# Side chains at the interface of a minibinder and a bacterial protein

The target is a bacterial protein of the sugar phosphate isomerase/epimerase family.

Target sequence: MKLALDPYMLRTTPLLDLPGVVADLGYQYIELSPREDFIPFFKHPRVDSATVRQFKAALATAGVEIACMLPLFRWSGPGEDARQAAVRYWRRSIEIAADLEVEVMLSEFNGRPDAPAESEAYFWRSMEDLLPDFSREGI

Starting minibinder: RAELREALSGLFTGEIVEATGRDTDERGNTFTIRARRAPPSEVPPGEFRIDFSIRLSRAKTTEPIVVAFH

Here is the predicted structure of the unmutated complex.
């Protein structure tokens, strides 16, 4: 079992200091939740590869690993435009997961109980859009 | 792919509350999707939620992950 810390309570801590702070709290694992208002991998302008490498080095120095990634973008809709936007953010998340060598990605899918077939269709449309990216990163 | 759809489809109707599906891509890499339908008490009215994890093919273990402070 891996016990991972959601570092949202540490959101004012600089990114490169975060692994050390997590280790000081006694955790060996982080749940990474990249999003616009927290870990800045999706902000415009996007965090560059040098920052990713520095973050990986900070993790290694602190003895902390990323156990999983939970991108907080809903690809269930409610409209096709919103679904496609979320898929674009998820594609970037998959690239970041590969760069950070994250093995597990988590998601929350929200559907409508009164329209289960429509809900399932949105799920598979999004999953099919993302499968090439998951496949590419599985080397 | 049809097998993955069949494994998970009951989650959308609530006929099942847990499922694991696997798929293999054209390169032989295996993806594992583990999914759970959240209890209605944890979900806003008018929604259902499926929590799922996608384990990338290069994953070393299948250990459960527990998250603190969310």
């Amino acid at each position: 079992m891996k016990l991972a810390l959601d570092p949202y309570m540490l959101r004012t801590t600089p990114l490169l200091d975060l692994p050390g702070v997590v280790a000081d709290l006694g955790y060996q694992y982080i749940e990474l939740s990249p999003r616009e208002d927290f870990i800045p991998f999706f902000k415009h302008p996007r965090v560059d590869s040098a920052t990713v490498r520095q973050f990986k080095a900070a993790l290694a120095t602190a003895g902390v690993e990323i156990a999983c990634m939970l991108p907080l973008f809903r690809w269930s809709g409610p409209g096709e435009d919103a679904r496609q936007a979320a898929v674009r953010y998820w594609r970037r998340s998959i690239e970041i997961a590969a760069d950070l060598e994250v093995e597990v990605m988590l998601s929350e899918f929200n559907g409508r109980p009164d329209a289960p077939a429509e809900s399932e269709a949105y799920f598979w449309r999004s999953m099919e859009d993302l499968l090439p990216d998951f496949s590419r990163e599985g080397i | 792919r049809a097998e993955l759809r069949e494994a998970l489809s009951g989650l959308f109707t609530g006929e099942i509350v847990e499922a694991t599906g696997r798929d293999t891509d054209e390169r032989g890499n295996t993806f594992t999707i583990r999914a759970r339908r959240a209890p209605p008490s944890e979900v806003p009215p008018g929604e259902f939620r499926i929590d799922f994890s996608i384990r990338l093919s290069r994953a070393k273990t299948t250990e459960p992950i527990v998250v603190a402070f969310h």

All structures and binding effects described here are computed, not measured.

## Around target E103 and S135

In round 1, the swap K60S is predicted to be neutral for binding. Binder K60 sits in a loop, where it rests against target E103 and hydrogen-bonds to it through the backbone. Serine only grazes E103, which suggests that the long side chain adds little. The starting design remains the current lead.

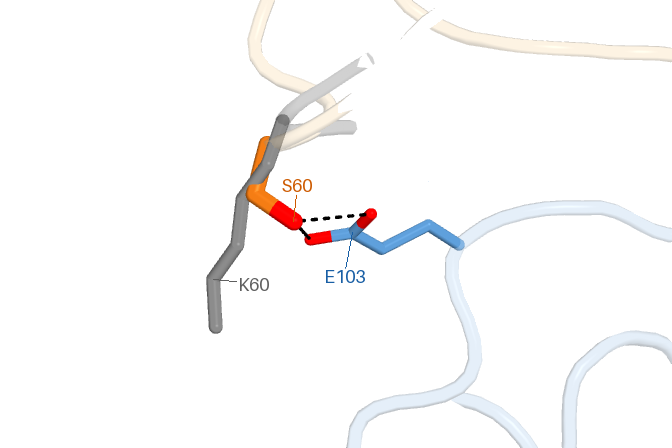
K60S beside target E103, with the old side chain in gray, the new one in orange and target residues in blue. These views use one predicted model apiece and draw its polar contacts as dashes; only those that persist from model to model count as bonds in the text.

The D25E variant of round 2 is expected to bind the target far less avidly than the current lead. D25, on the binder's first strand, touches target S135 and hydrogen-bonds to it. Glutamate keeps the charge but adds a methylene, and the variant cannot be placed reliably on the target. Length may therefore be the problem, and D25 stays.

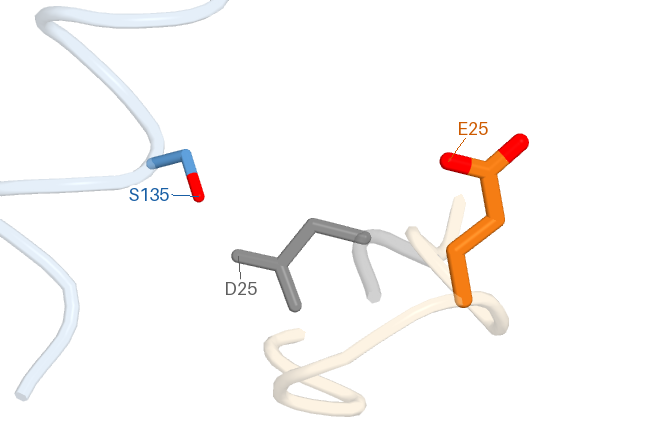
D25E near target S135, with the variant laid onto the earlier design's pose.

Round 3 returns to the loop with K60R. Put simply, the binder is expected to stick just as before. Arginine keeps the positive charge but makes no lasting contact with E103 or any other target residue. With serine also tolerated, this side chain seems to matter little. The lead is unchanged.

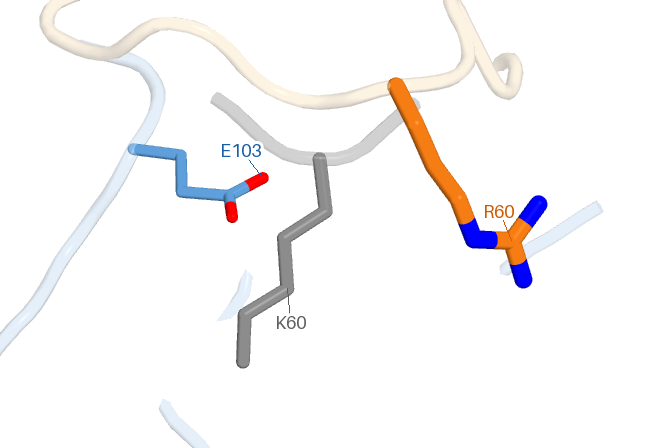
K60R beside target E103.

With N29Y installed in round 4, the design is predicted to be a much inferior binder. N29, on the binder's second strand, only brushes target S135, G138 and I139. The tyrosine variant has no dependable modelled pose, so we can only suspect that the ring is too bulky for this spot. The swap is dropped.

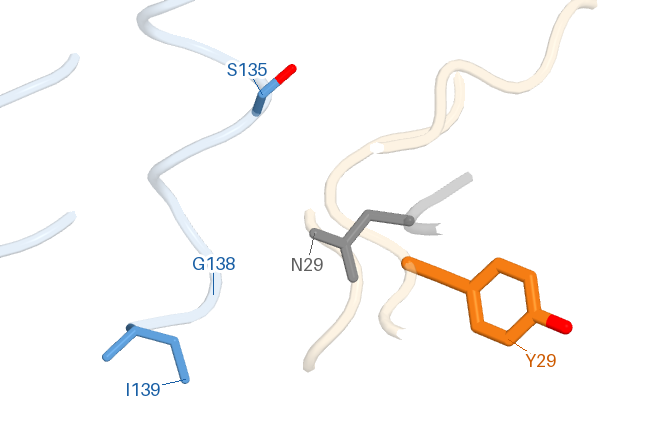
N29Y with target S135, G138 and I139.

## Along the binder's strands

Round 5 assesses F48H, and the modelled binder underperforms the current lead. F48, on the binder's third strand, nestles among target F109, G111, R112, P113 and S119, and shares a backbone hydrogen bond with G111. Histidine is smaller and more polar, so it plausibly fills this niche less well, although there is no trustworthy pose to confirm that. F48 stays.

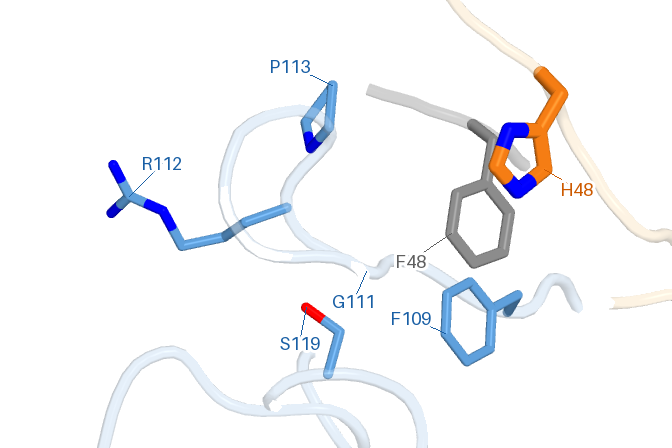
F48H among target F109, G111, R112, P113 and S119.

In round 6, V66M is computed to be neutral for binding. On the binder's fourth strand, either residue lies against target M1 and L3 and forms backbone hydrogen bonds with target K2 and A4. Strand pairing uses main-chain atoms, which may explain why another hydrophobic side chain serves equally well. The lead keeps valine.

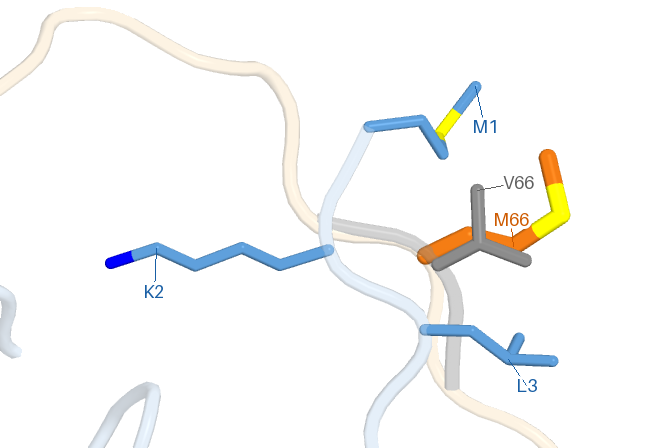
V66M with target M1, K2 and L3.

The I33V variant of round 7 is expected to bind about as well as the current lead. I33, on the binder's second strand, reaches target M127, whereas valine, one carbon smaller, has no steady partner. That contact appears dispensable, but removing it gains nothing and the swap is not kept.

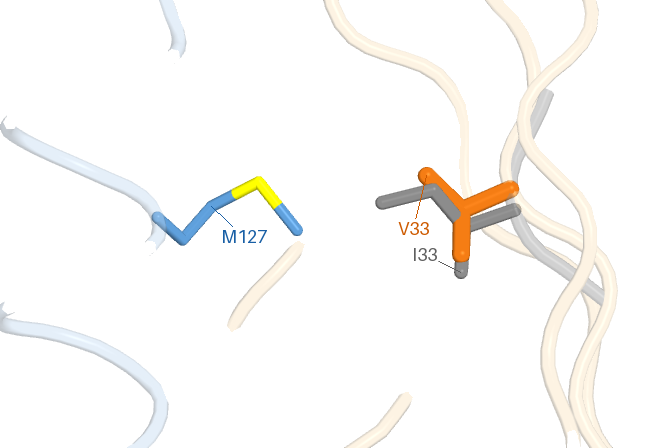
I33V near target M127.

Round 8 brings R49N, which is predicted to make the binder stick less tightly. R49, on the binder's third strand, lies against target E108, an acidic residue that is also close to binder D51. A long, positive side chain may ease the repulsion between those acids, as short, neutral asparagine could not. The variant's pose is too uncertain to check this, and R49 stays.

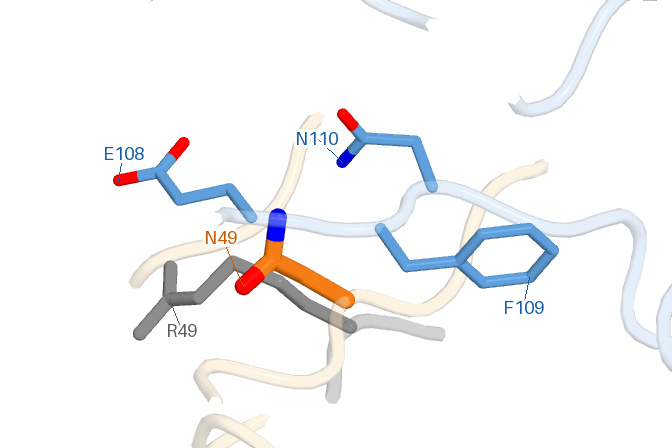
R49N with target E108, F109 and N110.

With R49Y installed in round 9, we expect an inferior binder. Tyrosine offers more surface than asparagine for packing against target E108, yet again no reliable pose emerges. Both replacements remove the positive charge, which fits the electrostatic reading without proving it. The starting design still leads.

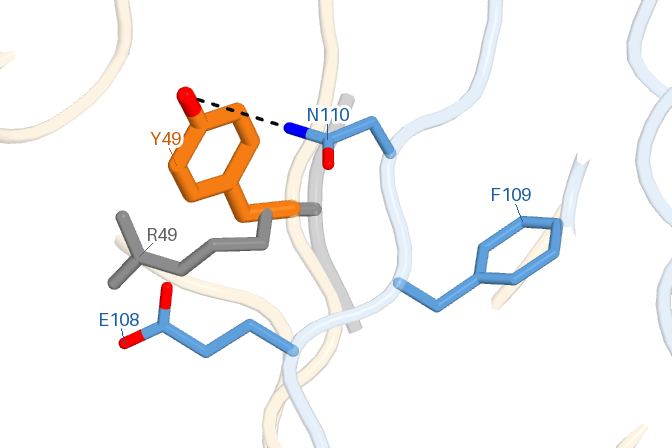
R49Y with target E108, F109 and N110.

## The target surface from L131 to I139

Round 10 assesses S57P, and in the prediction the binder outperforms the current lead. S57, in the loop after the binder's third strand, scarcely reaches target G138. Proline fits against target S135, E137 and G138, and its ring restricts the backbone, perhaps holding the loop in a suitable shape.

Elsewhere, binder D23 and F31 gain contact with target L131, and binder R58 with target A98. Among the losses is the hydrogen bond from binder D25 to target S135, so that bond alone probably does not explain D25E. S57P is carried forward in the new lead.

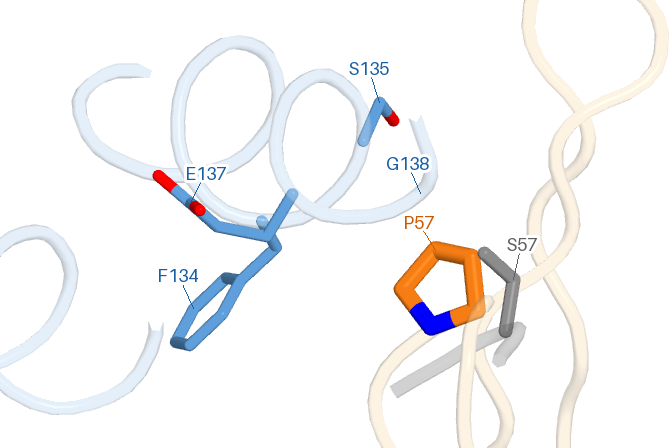
S57P with target F134, S135, E137 and G138.

In round 11, F31V is predicted to be strongly favorable for binding. On the binder's second strand, phenylalanine contacts target L131 and F134, while valine contacts F134 and S135. Binder L4, N29 and L56 also come to rest on target L131, I139 and G138, respectively, though some packing is lost elsewhere.

Valine is branched at its beta carbon and suits strands, and its smaller size may let the surrounding surfaces settle together. A larger hydrophobic residue does not always fit better. The current lead is now S57P+F31V.

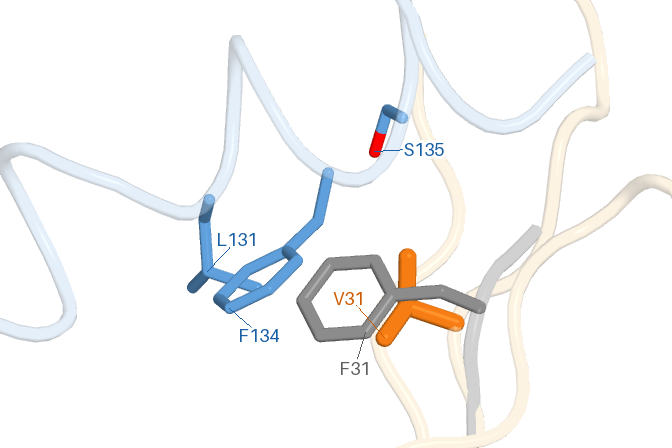
F31V with target L131, F134 and S135.

## The binder's loops and helix

The P64K variant of round 12 is predicted to bind less avidly than the current lead. Just before the binder's fourth strand, both residues make the same backbone hydrogen bond with target K2, so the local contacts do not explain the result. Proline's rigidity may help position the strand, and the lead retains it.

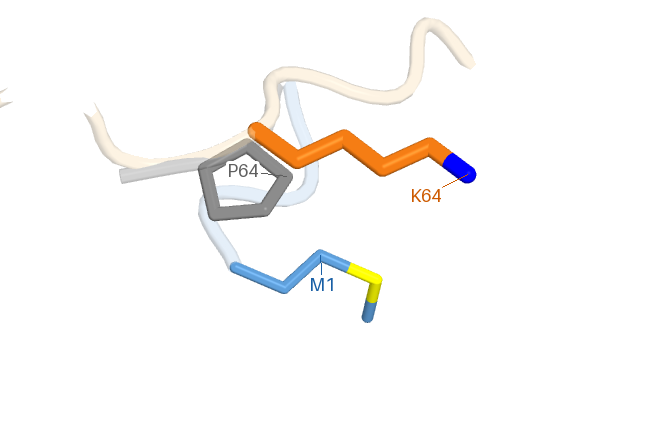
P64K near target M1.

Round 13 introduces L8D. Put simply, the modelled binder sticks less tightly. L8, on the binder's helix, lies against the indole ring of target W124. Aspartate holds no stable contact, binder L4 also loses W124, and binder R1 and L4 both lose target L131. A charge on this hydrophobic face probably unsettles the helix's packing more than new contacts elsewhere can offset. L8 stays.

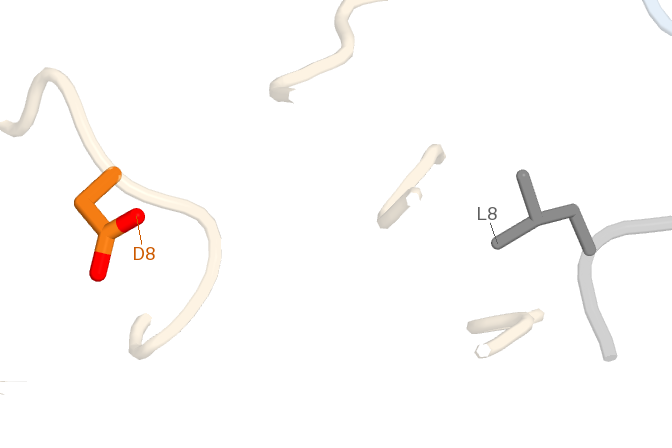
L8D, with the old binder laid onto the new pose and no target residue close enough to be drawn.

With R58S installed in round 14, the design is computed to be an inferior binder. From its loop, binder R58 stretches across target A98, E101, E103, G138 and I139, and hydrogen-bonds to the target backbone at V102, E137, G138 and I139. Serine manages only a hydrogen bond to E137. Arginine's reach and its hydrogen-bond donors appear to tie separate target segments to the binder, and it is retained.

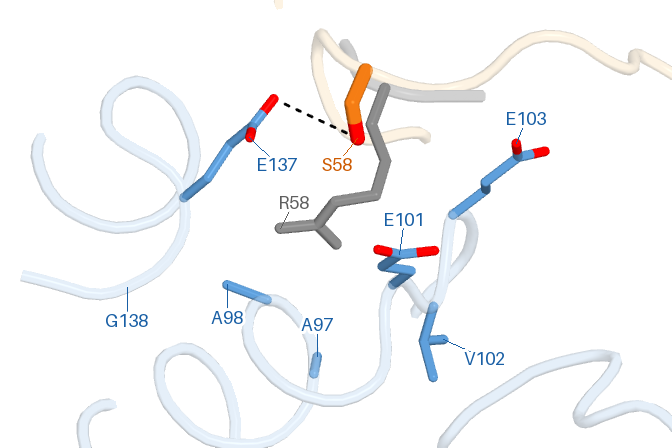
R58S with target A97, A98, E101, V102, E103, E137 and G138.

## The binder's termini

Round 15 assesses F69R, and the binder is predicted to outperform the current lead. F69, just past the binder's fourth strand, rests on target D6, offering a nonpolar ring to an acidic group. Arginine keeps that contact and adds salt bridges to target D6 and E31. Complementary charge is the likely source of the gain, and F69R joins the lead.

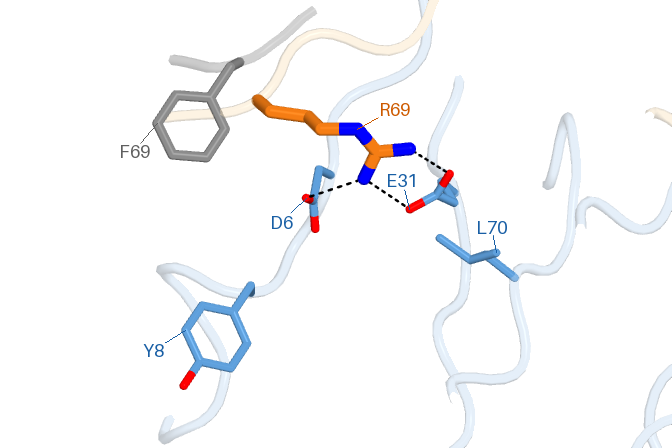
F69R with target D6, Y8, E31 and L70.

In round 16, R1M is neutral for predicted binding. Binder R1, just ahead of the helix, touches target L131 and P132. Methionine spreads over target W124, M127, E128 and L131, but other contacts lapse, including a hydrogen bond from binder R58 to the backbone of target I139. Gains and losses may cancel, and the swap is not kept.

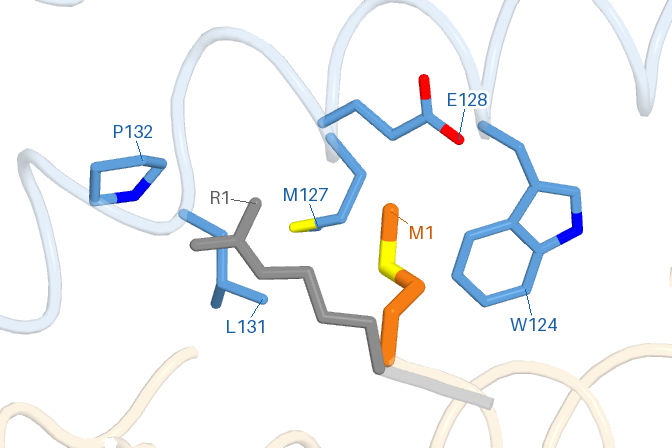
R1M with target W124, M127, E128, L131 and P132.

## The whole interface

The best design of the series is S57P+F31V+F69R, predicted to bind far better than the start, with a confidently modelled interface.

Final sequence: RAELREALSGLFTGEIVEATGRDTDERGNTVTIRARRAPPSEVPPGEFRIDFSIRLPRAKTTEPIVVARH

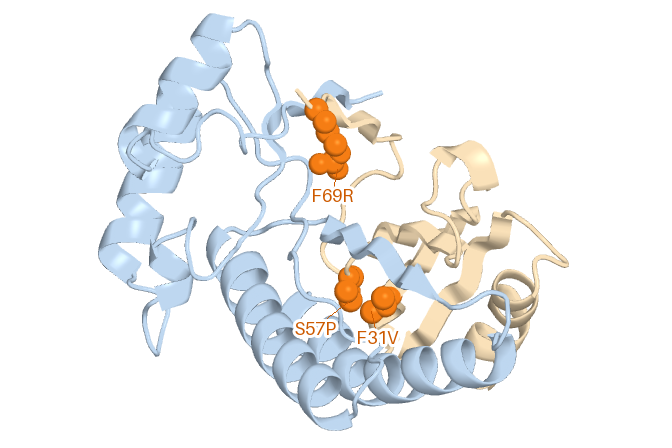
The final complex, with the target in pale blue, the binder in pale orange and the side chains changed by S57P+F31V+F69R as orange spheres.

The predictions favor a binder whose third and fourth strands pair with the target's backbone, supported by hydrophobic side chains of the appropriate size. On the binder, that means leucine at 8 against target W124, phenylalanine at 48 beside target F109 and P113, and a compact valine at 31 against target F134 and S135.

They also favor arginine where it has suitable partners: at binder position 49 beside target E108, at 58 against the target backbone, and at 69 facing target D6 and E31. Proline is preferred at binder loop positions 57 and 64, while positions 1, 33, 60 and 66 tolerate the replacements tried.

The changes to avoid in the binder, by these predictions, are added length or bulk at 25 and 29, an acid at 8, a more polar ring at 48, and the loss of arginine at 49 or 58 or of proline at 64.